The starting design is a 66-residue minibinder that sits against a universal stress protein from Sulfuracidifex. All structures and binding effects described here come from computation, and none has been measured.

Target: MFRSIVVGYDGSEQAAKALKLGKEISKFSSAKLYIVSVVNVCFAYDSSTVPLNDTIDKLKEKAKNDVNSAVQQAKNEGINAEGIVTEGDPASVLVETAEKVNADLIITGNRGLSKLKRAVIGSVSFNVVEMSKIPVLIVK

Starting design: SRERRRRYERQHIDLAPLFPRDEFRDIFVEALEAPRQGGYTKIVLIYDEDEDKVELRLFVPDEDEQ

Structure prediction before any mutation:
């Protein structure tokens, strides 16, 4: 029996697939769905175009809007959903959030991986698998 | 990296793709409850939406124990 599920969501096509499946699992298990967006500031360094603070604020605003929309849609489908937006390393944030909310499952998308068996999992998903103490569902 | 790859390869168990949605749901429930029923350290499911297939990978304690 699942009590809560964490889904990594960055608005990408892969994340949308992960969210769709997370909603389906939440419906049949009655689990609470945490829709987690991670603002990865490690790659926001750019001294040539836009001040770093403005870039981070725009990323946070977009993440909040994406998550709020996804949460509202999930609630309209009868799902007990909550949104979380956190800055940091995507894998670390997802695992730490899952621990904080006592999640039973982490769901993440798989971005653009080769079809080679050893390279099926992207770097974020790979790190989540390595760090997680609970099951991980990767959606291709 | 090499240690993580070695553990991953030695604990890999593929589950045959499942086709009906009802069986698909049952597989997810069973796999997601496996840590409570088995000695597995990690459970990974990989769902391919384009092929409608689920791959189950079960990880066990350190391989040097055999």
């Amino acid at each position: 029996m699942f009590r809560s599920i964490v889904v990594g969501y960055d608005g990408s096509e892969q994340a949308a697939k992960a969210l769709k499946l997370g909603k389906e699992i939440s419906k049949f298990s009655s689990a609470k769905l945490y829709i987690v967006s991670v603002v990865n500031v490690c790659f926001a360094y750019d001294s040539s175009t836009v001040p770093l603070n403005d870039t981070i604020d725009k990323l946070k605003e977009k993440a909040k809007n994406d998550v709020n929309s996804a949460v509202q849609q999930a609630k309209n489908e009868g799902i007990n959903a909550e949104g979380i937006v956190t800055e940091g390393d995507p894998a670390s944030v997802l695992v730490e959030t899952a621990e904080k909310v006592n999640a039973d499952l982490i769901i993440t998308g798989n971005r653009g991986l080769s079809k080679l068996k050893r390279a099926v999992i992207g770097s974020v998903s790979f790190n989540v698998v390595e760090m997680s103490k609970i099951p991980v569902l990767i959606v291709k | 990296s090499r240690e993580r790859r070695r553990r991953y390869e030695r604990q890999h168990i593929d589950l045959a793709p499942l086709f009906p949605r009802d069986e698909f749901r049952d597989i997810f429930v069973e796999a997601l409850e496996a840590p409570r029923q088995g000695g597995y350290t990690k459970i990974v499911l990989i769902y391919d939406e384009d092929e409608d297939k689920v791959e189950l990978r079960l990880f066990v304690p350190d391989e040097d124990e055999q």

The binder's first strand pairs with the target's last, making backbone hydrogen bonds to Val136, Ile138 and Lys140. Alongside it, the binder's helix covers a hydrophobic patch that includes target Phe2, Leu21, Ile25 and Leu137. Each mutant is made from the baseline, the best design up to that point.

## Mutant 1: positions 3 and 4

Tyrosine goes in place of binder Glu3, which has no steady contact, and serine in place of Arg4, which grazes target Glu130. Predicted affinity is maintained, and the baseline stands. Neither new residue settles on the target, so these loop positions seem to contribute little.

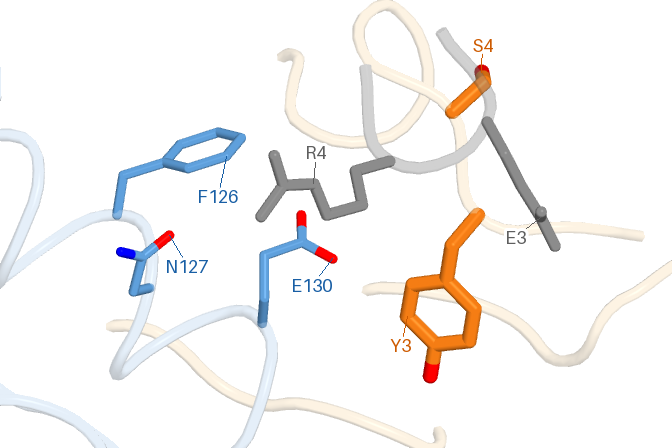
Ser4 and Tyr3 near target Phe126, Asn127 and Glu130, with old side chains gray, new ones orange and target residues blue. The close-ups each come from a single predicted structure, whose polar contacts are dashed; the text goes by what most predictions agree on, which may be fewer bonds.

## Mutant 2: positions 14 and 42

Serine goes in place of binder Asp14, which lacks steady contacts, and phenylalanine in place of Lys42, which hydrogen-bonds to the backbone of target Val129, Glu130 and Ser132. The predicted binding outlook is negative, with no reliable pose. Lysine probably caps the end of that target helix, which a phenyl ring cannot do.

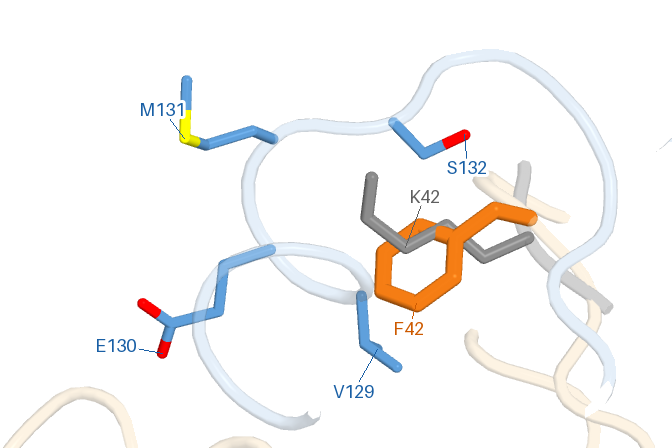
Phenylalanine in place of Lys42, with target Val129 through Ser132.

## Mutant 3: positions 46 and 49

Here we have valine in place of binder Ile46, which rests on target Lys140, and arginine in place of Glu49, which forms a salt bridge with target Lys17. Of the two designs, the baseline is the better predicted binder. The mutant's placement is uncertain, perhaps because arginine brings positive charge up to a lysine.

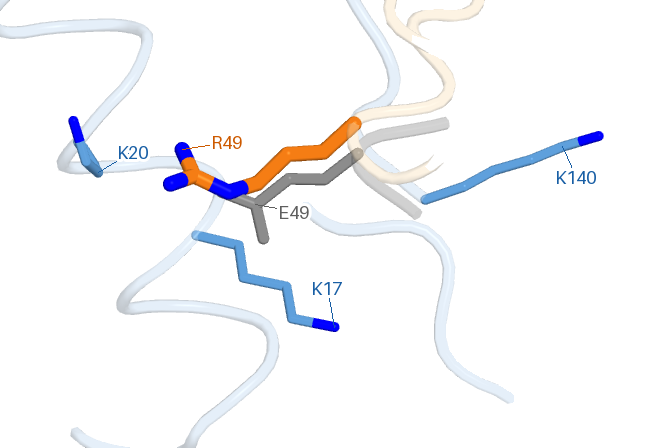
Arginine in place of Glu49, with target Lys17, Lys20 and Lys140.

## Mutant 4: positions 44 and 57

Threonine goes in place of binder Val44, which contacts target Val129, and glutamine in place of Arg57, which brushes target Ile121. Relative to the baseline, this is predicted to bind about the same, and it is not kept. Thr44 only skims target Val129, Val136 and Ile138, Gln57 has no steady partner, and binder Lys42 loses its hold on Val129 and Ser132. Threonine's valine-like shape may explain the tolerance.

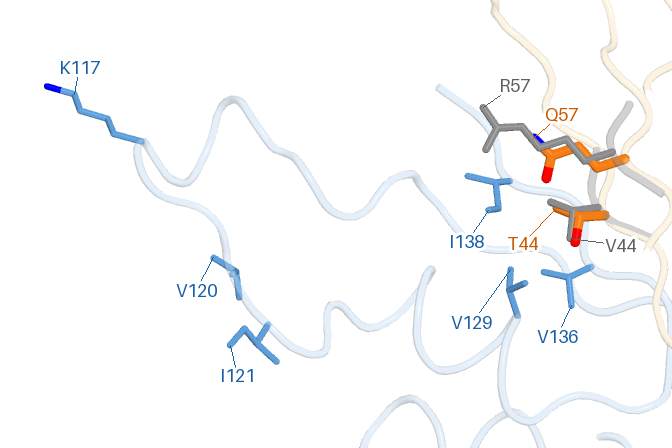
Thr44 and Gln57, with target residues including Ile121, Val129, Val136 and Ile138.

## Mutant 5: positions 45 and 47

Isoleucine goes in place of binder Leu45, and methionine in place of Tyr47. Both originals pair with the target strand, their side chains lying on target Leu137 and Leu21 respectively. Predicted affinity decreases, and no convincing complex forms. The new residues are still hydrophobic, so shape probably matters too.

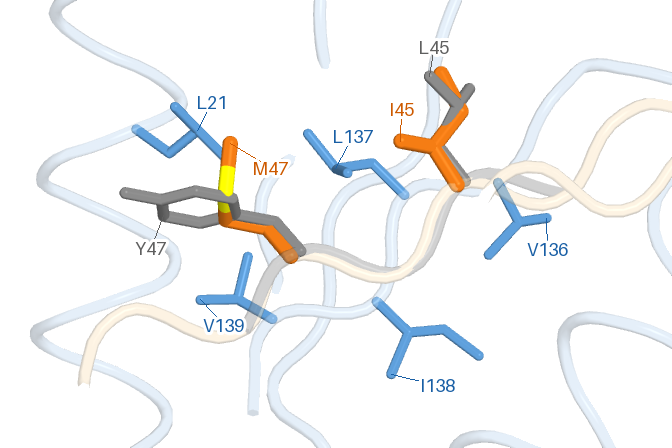
Met47 and Ile45, with target Leu21 and Val136 through Val139.

## Mutant 6: positions 47 and 51

This mutant has glycine in place of binder Tyr47, the partner of target Leu21, and arginine in place of Glu51, which has no steady partner. The computed outlook is unfavorable, and the pose is unresolved. Glycine removes the ring and may also loosen the pairing strand.

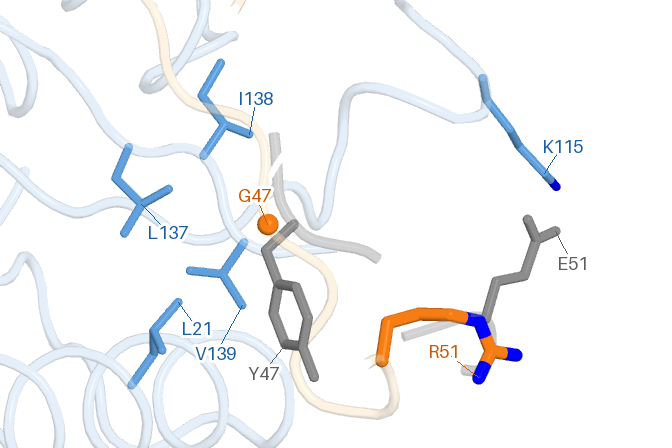
Gly47 and Arg51, with target Leu21, Lys115 and Leu137 through Val139.

## Mutant 7: positions 45 and 47

Valine goes in place of binder Leu45, and glutamate in place of Tyr47, changing the side chains over target Leu137 and Leu21. Between mutant and baseline, the prediction favors the baseline. No dependable pose emerges, plausibly because valine has less reach and a carboxylate suits a hydrophobic patch poorly.

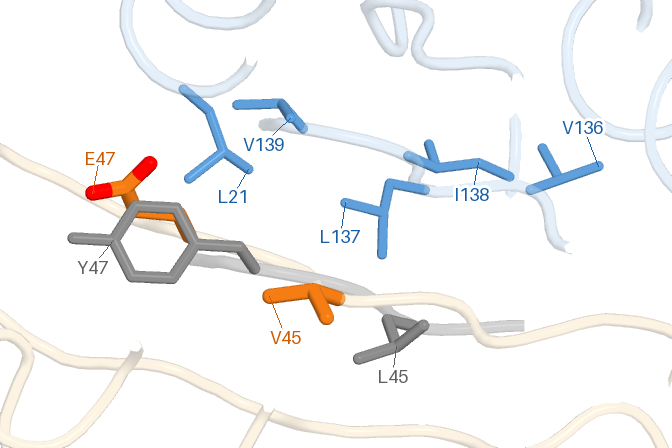
Glu47 and Val45, with target Leu21 and Val136 through Val139.

## Mutant 8: positions 18 and 43

Arginine goes in place of binder Leu18, which has no steady contact, and valine in place of Ile43, which lies on target Pro135 and pairs with Val136. Relative to the baseline, this is predicted to bind far better, and it becomes the new baseline. Val43 keeps both contacts, while Arg18 makes no lasting one. The pose shifts, and binder Leu32 trades target Pro135 for Met1. A smaller residue at 43 may let the binder reseat, but neither swap is tested alone.

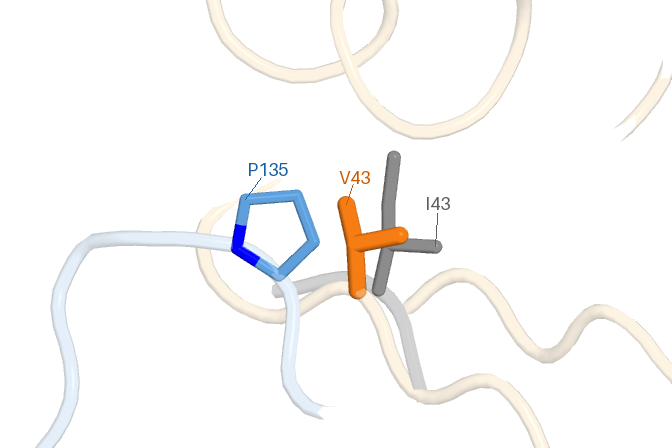
Valine in place of Ile43, with target Pro135.

## Mutant 9: positions 28 and 47

Methionine goes in place of binder Phe28, now against target Phe2, Ile25 and Phe28, and arginine in place of Tyr47, now against target Leu21 and Val139. Predicted affinity falls sharply, with no trustworthy pose. Losing both rings likely undermines the hydrophobic core of the interface.

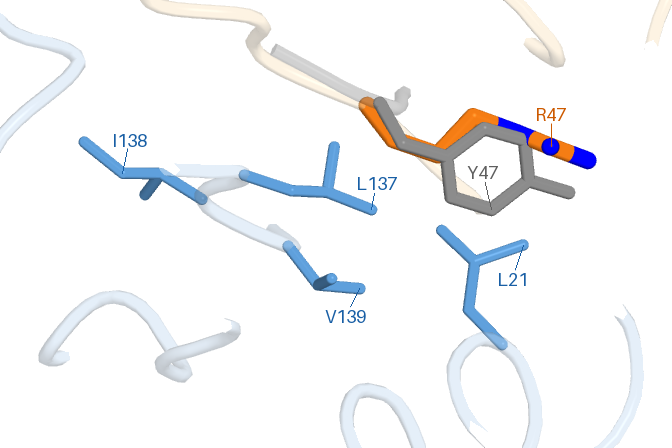
Arginine in place of Tyr47, with target Leu21 and Leu137 through Val139.

## Mutant 10: positions 21 and 43

Tryptophan goes in place of binder Arg21, now salt-bridged to target Glu24, and asparagine in place of Val43, on target Pro135. The predicted outlook is strongly negative, and the binder finds no definite seat. Either the lost charge pair or a polar, weaker strand former at 43 could be responsible.

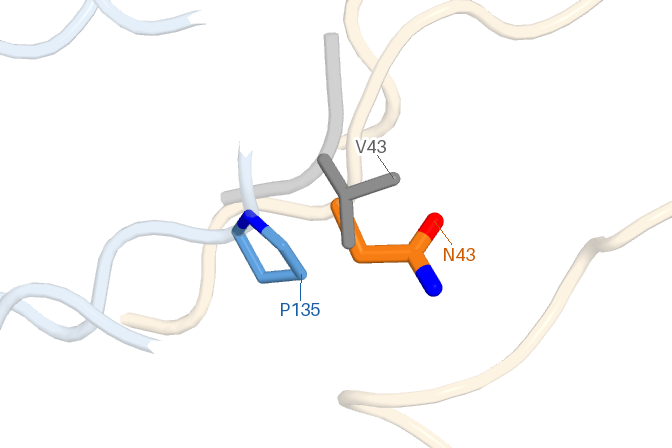
Asparagine in place of Val43, with target Pro135.

## Mutant 11: positions 32 and 50

Alanine goes in place of binder Leu32, which touches target Met1 and Phe2, and glutamate in place of Asp50, which has no steady contact. Of the two designs, the mutant is the better predicted binder and takes over as baseline. Ala32 keeps both contacts, Glu50 gains none, and binder Pro35 now reaches target Pro135. Less bulk may let the helix sit closer, though the swaps' effects cannot be separated.

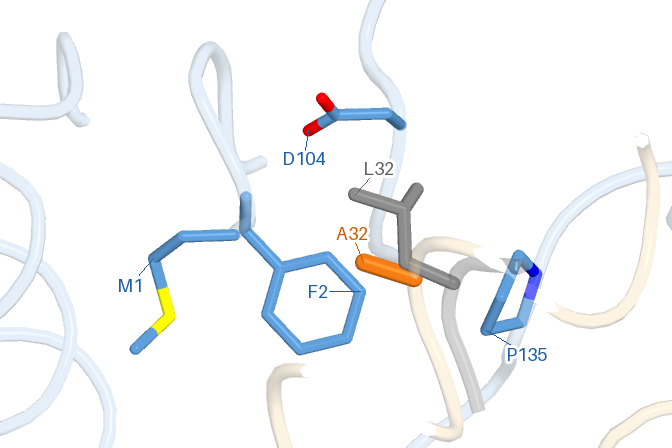
Alanine in place of Leu32, with target Met1, Phe2, Asp104 and Pro135.

## Mutant 12: positions 45 and 47

Valine goes in place of binder Leu45, which spans target Phe2 and Leu137, and alanine in place of Tyr47, which covers target Leu21 and Val139. Relative to the baseline, this is expected to bind far worse. The pose is uncertain, probably because the shorter side chains leave the patch unfilled.

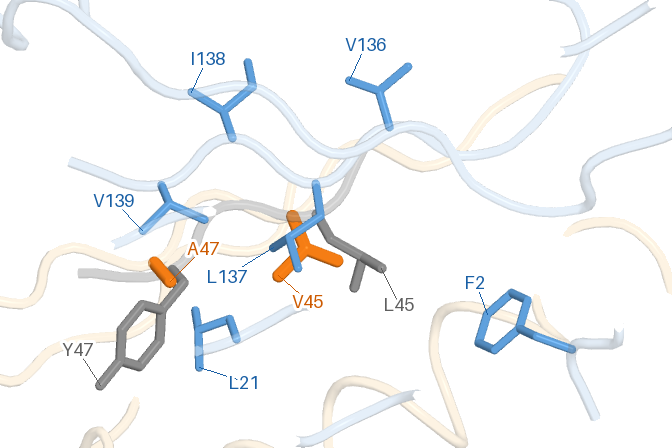
Ala47 and Val45, with target Phe2, Leu21 and Val136 through Val139.

## Mutant 13: positions 8 and 45

Alanine goes in place of binder Tyr8, which lacks steady contacts, and phenylalanine in place of Leu45, on target Phe2 and Leu137. Predicted affinity drops steeply. Phe45 keeps the strand pairing and Leu137 but loses Phe2. The pose shifts, taking binder Ala32 off target Met1 and Pro35 off target Pro135, as though the ring pries the helix away.

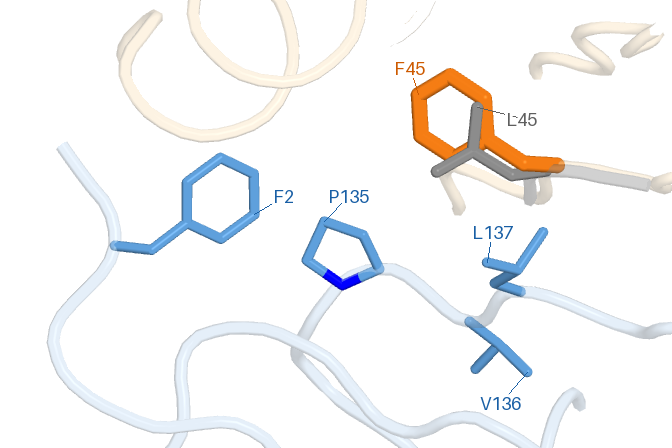
Phenylalanine in place of Leu45, with target Phe2 and Pro135 through Leu137.

## Mutant 14: positions 28 and 46

Leucine goes in place of binder Phe28, against target Phe2, Ile25 and Phe28, and lysine in place of Ile46, against target Lys140. The computed outlook is much poorer. Leu28 trades target Phe28 for Met1, and Lys46 moves to target Ile138. Binder Ala32 loses Met1 and Tyr47 loses Val139, while Phe24 gains target Leu21 and Glu49 a salt bridge to target Lys20. Lost aromatic packing or repulsion from Lys140 may outweigh those gains.

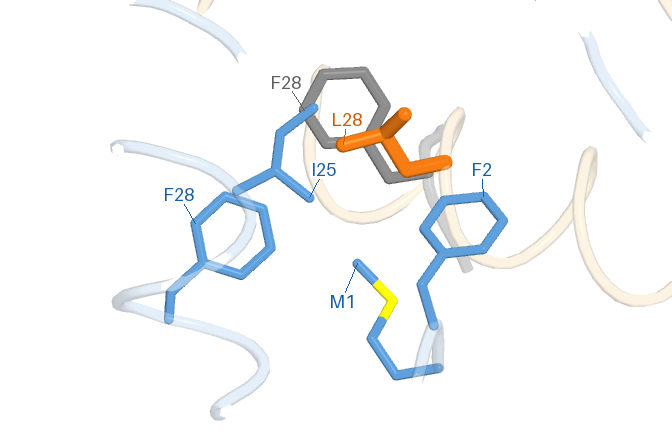
Leucine in place of binder Phe28, with target Met1, Phe2, Ile25 and Phe28.

## Mutant 15: positions 42 and 49

Arginine goes in place of binder Lys42, the apparent helix cap, and isoleucine in place of Glu49, the partner of target Lys17. Of the two designs, the baseline is predicted to bind better. The pose shifts, and Arg42 bonds only to target Val129. Ile49 touches target Lys17, Val139 and Lys140 and adds a backbone bond to Lys140, but the salt bridge is gone. Contacts gained here and elsewhere apparently cannot offset the polar losses.

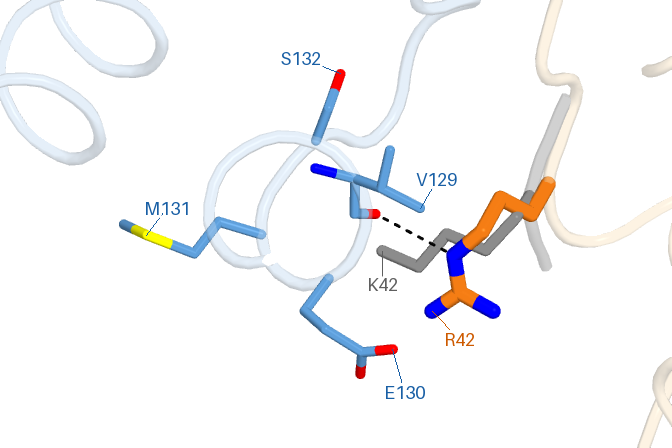
Arginine in place of Lys42, with target Val129 through Ser132.

## Mutant 16: positions 6 and 35

Tyrosine goes in place of binder Arg6, which has no steady contact, and tryptophan in place of Pro35, which touches target Pro135. Relative to the baseline, this is predicted to bind better, and both swaps are kept. Trp35 covers target Ile134 as well as Pro135, while Tyr6 stays unengaged. The broad indole is the likelier contributor, though it is not tested alone.

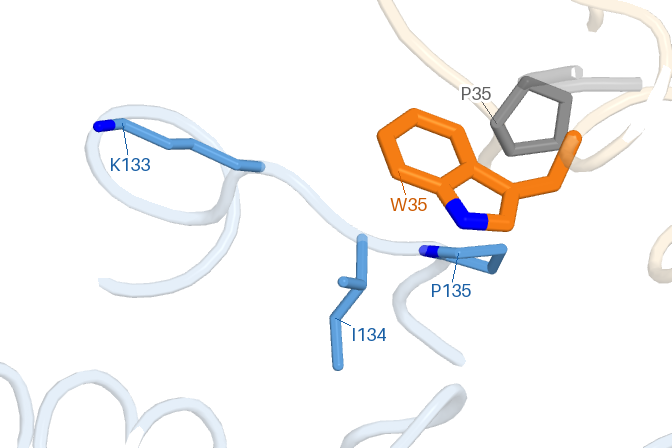
Tryptophan in place of Pro35, with target Lys133, Ile134 and Pro135.

## What the target wants

Mutant 16 is the best design overall, with a confidently modelled interface and far better predicted binding than the start. It carries Tyr6, Arg18, Ala32, Trp35, Val43 and Glu50.

Final design: SRERRYRYERQHIDLAPRFPRDEFRDIFVEAAEAWRQGGYTKVVLIYDEEEDKVELRLFVPDEDEQ

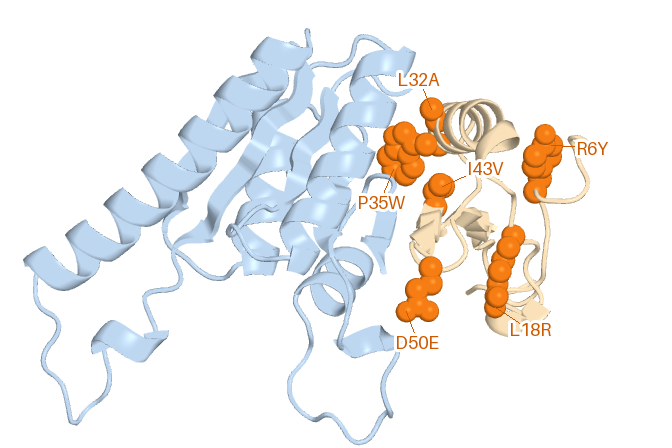
The final complex, with the target pale blue, the binder pale orange and side chains changed from the start as orange spheres.

Since the swaps come in pairs, preferences at single positions are inferences. The predictions favor a binder strand paired with target Val136 through Lys140, carrying a small hydrophobic valine at 43, leucine at 45, isoleucine at 46 and tyrosine at 47. On the binder's helix, they favor phenylalanine at 28 against target Phe2 and Ile25, little bulk at 32, and a broad ring at 35 over target Ile134 and Pro135. Around this core, binder Lys42 bonds to the backbone at the target's helix end, Arg21 pairs with target Glu24, and Glu49 with target Lys17.

The predictions argue against removing the rings at binder positions 28 and 47, reshaping Leu45, making 43 polar, replacing Lys42, or putting positive charge at 46 or 49 beside the target's lysines.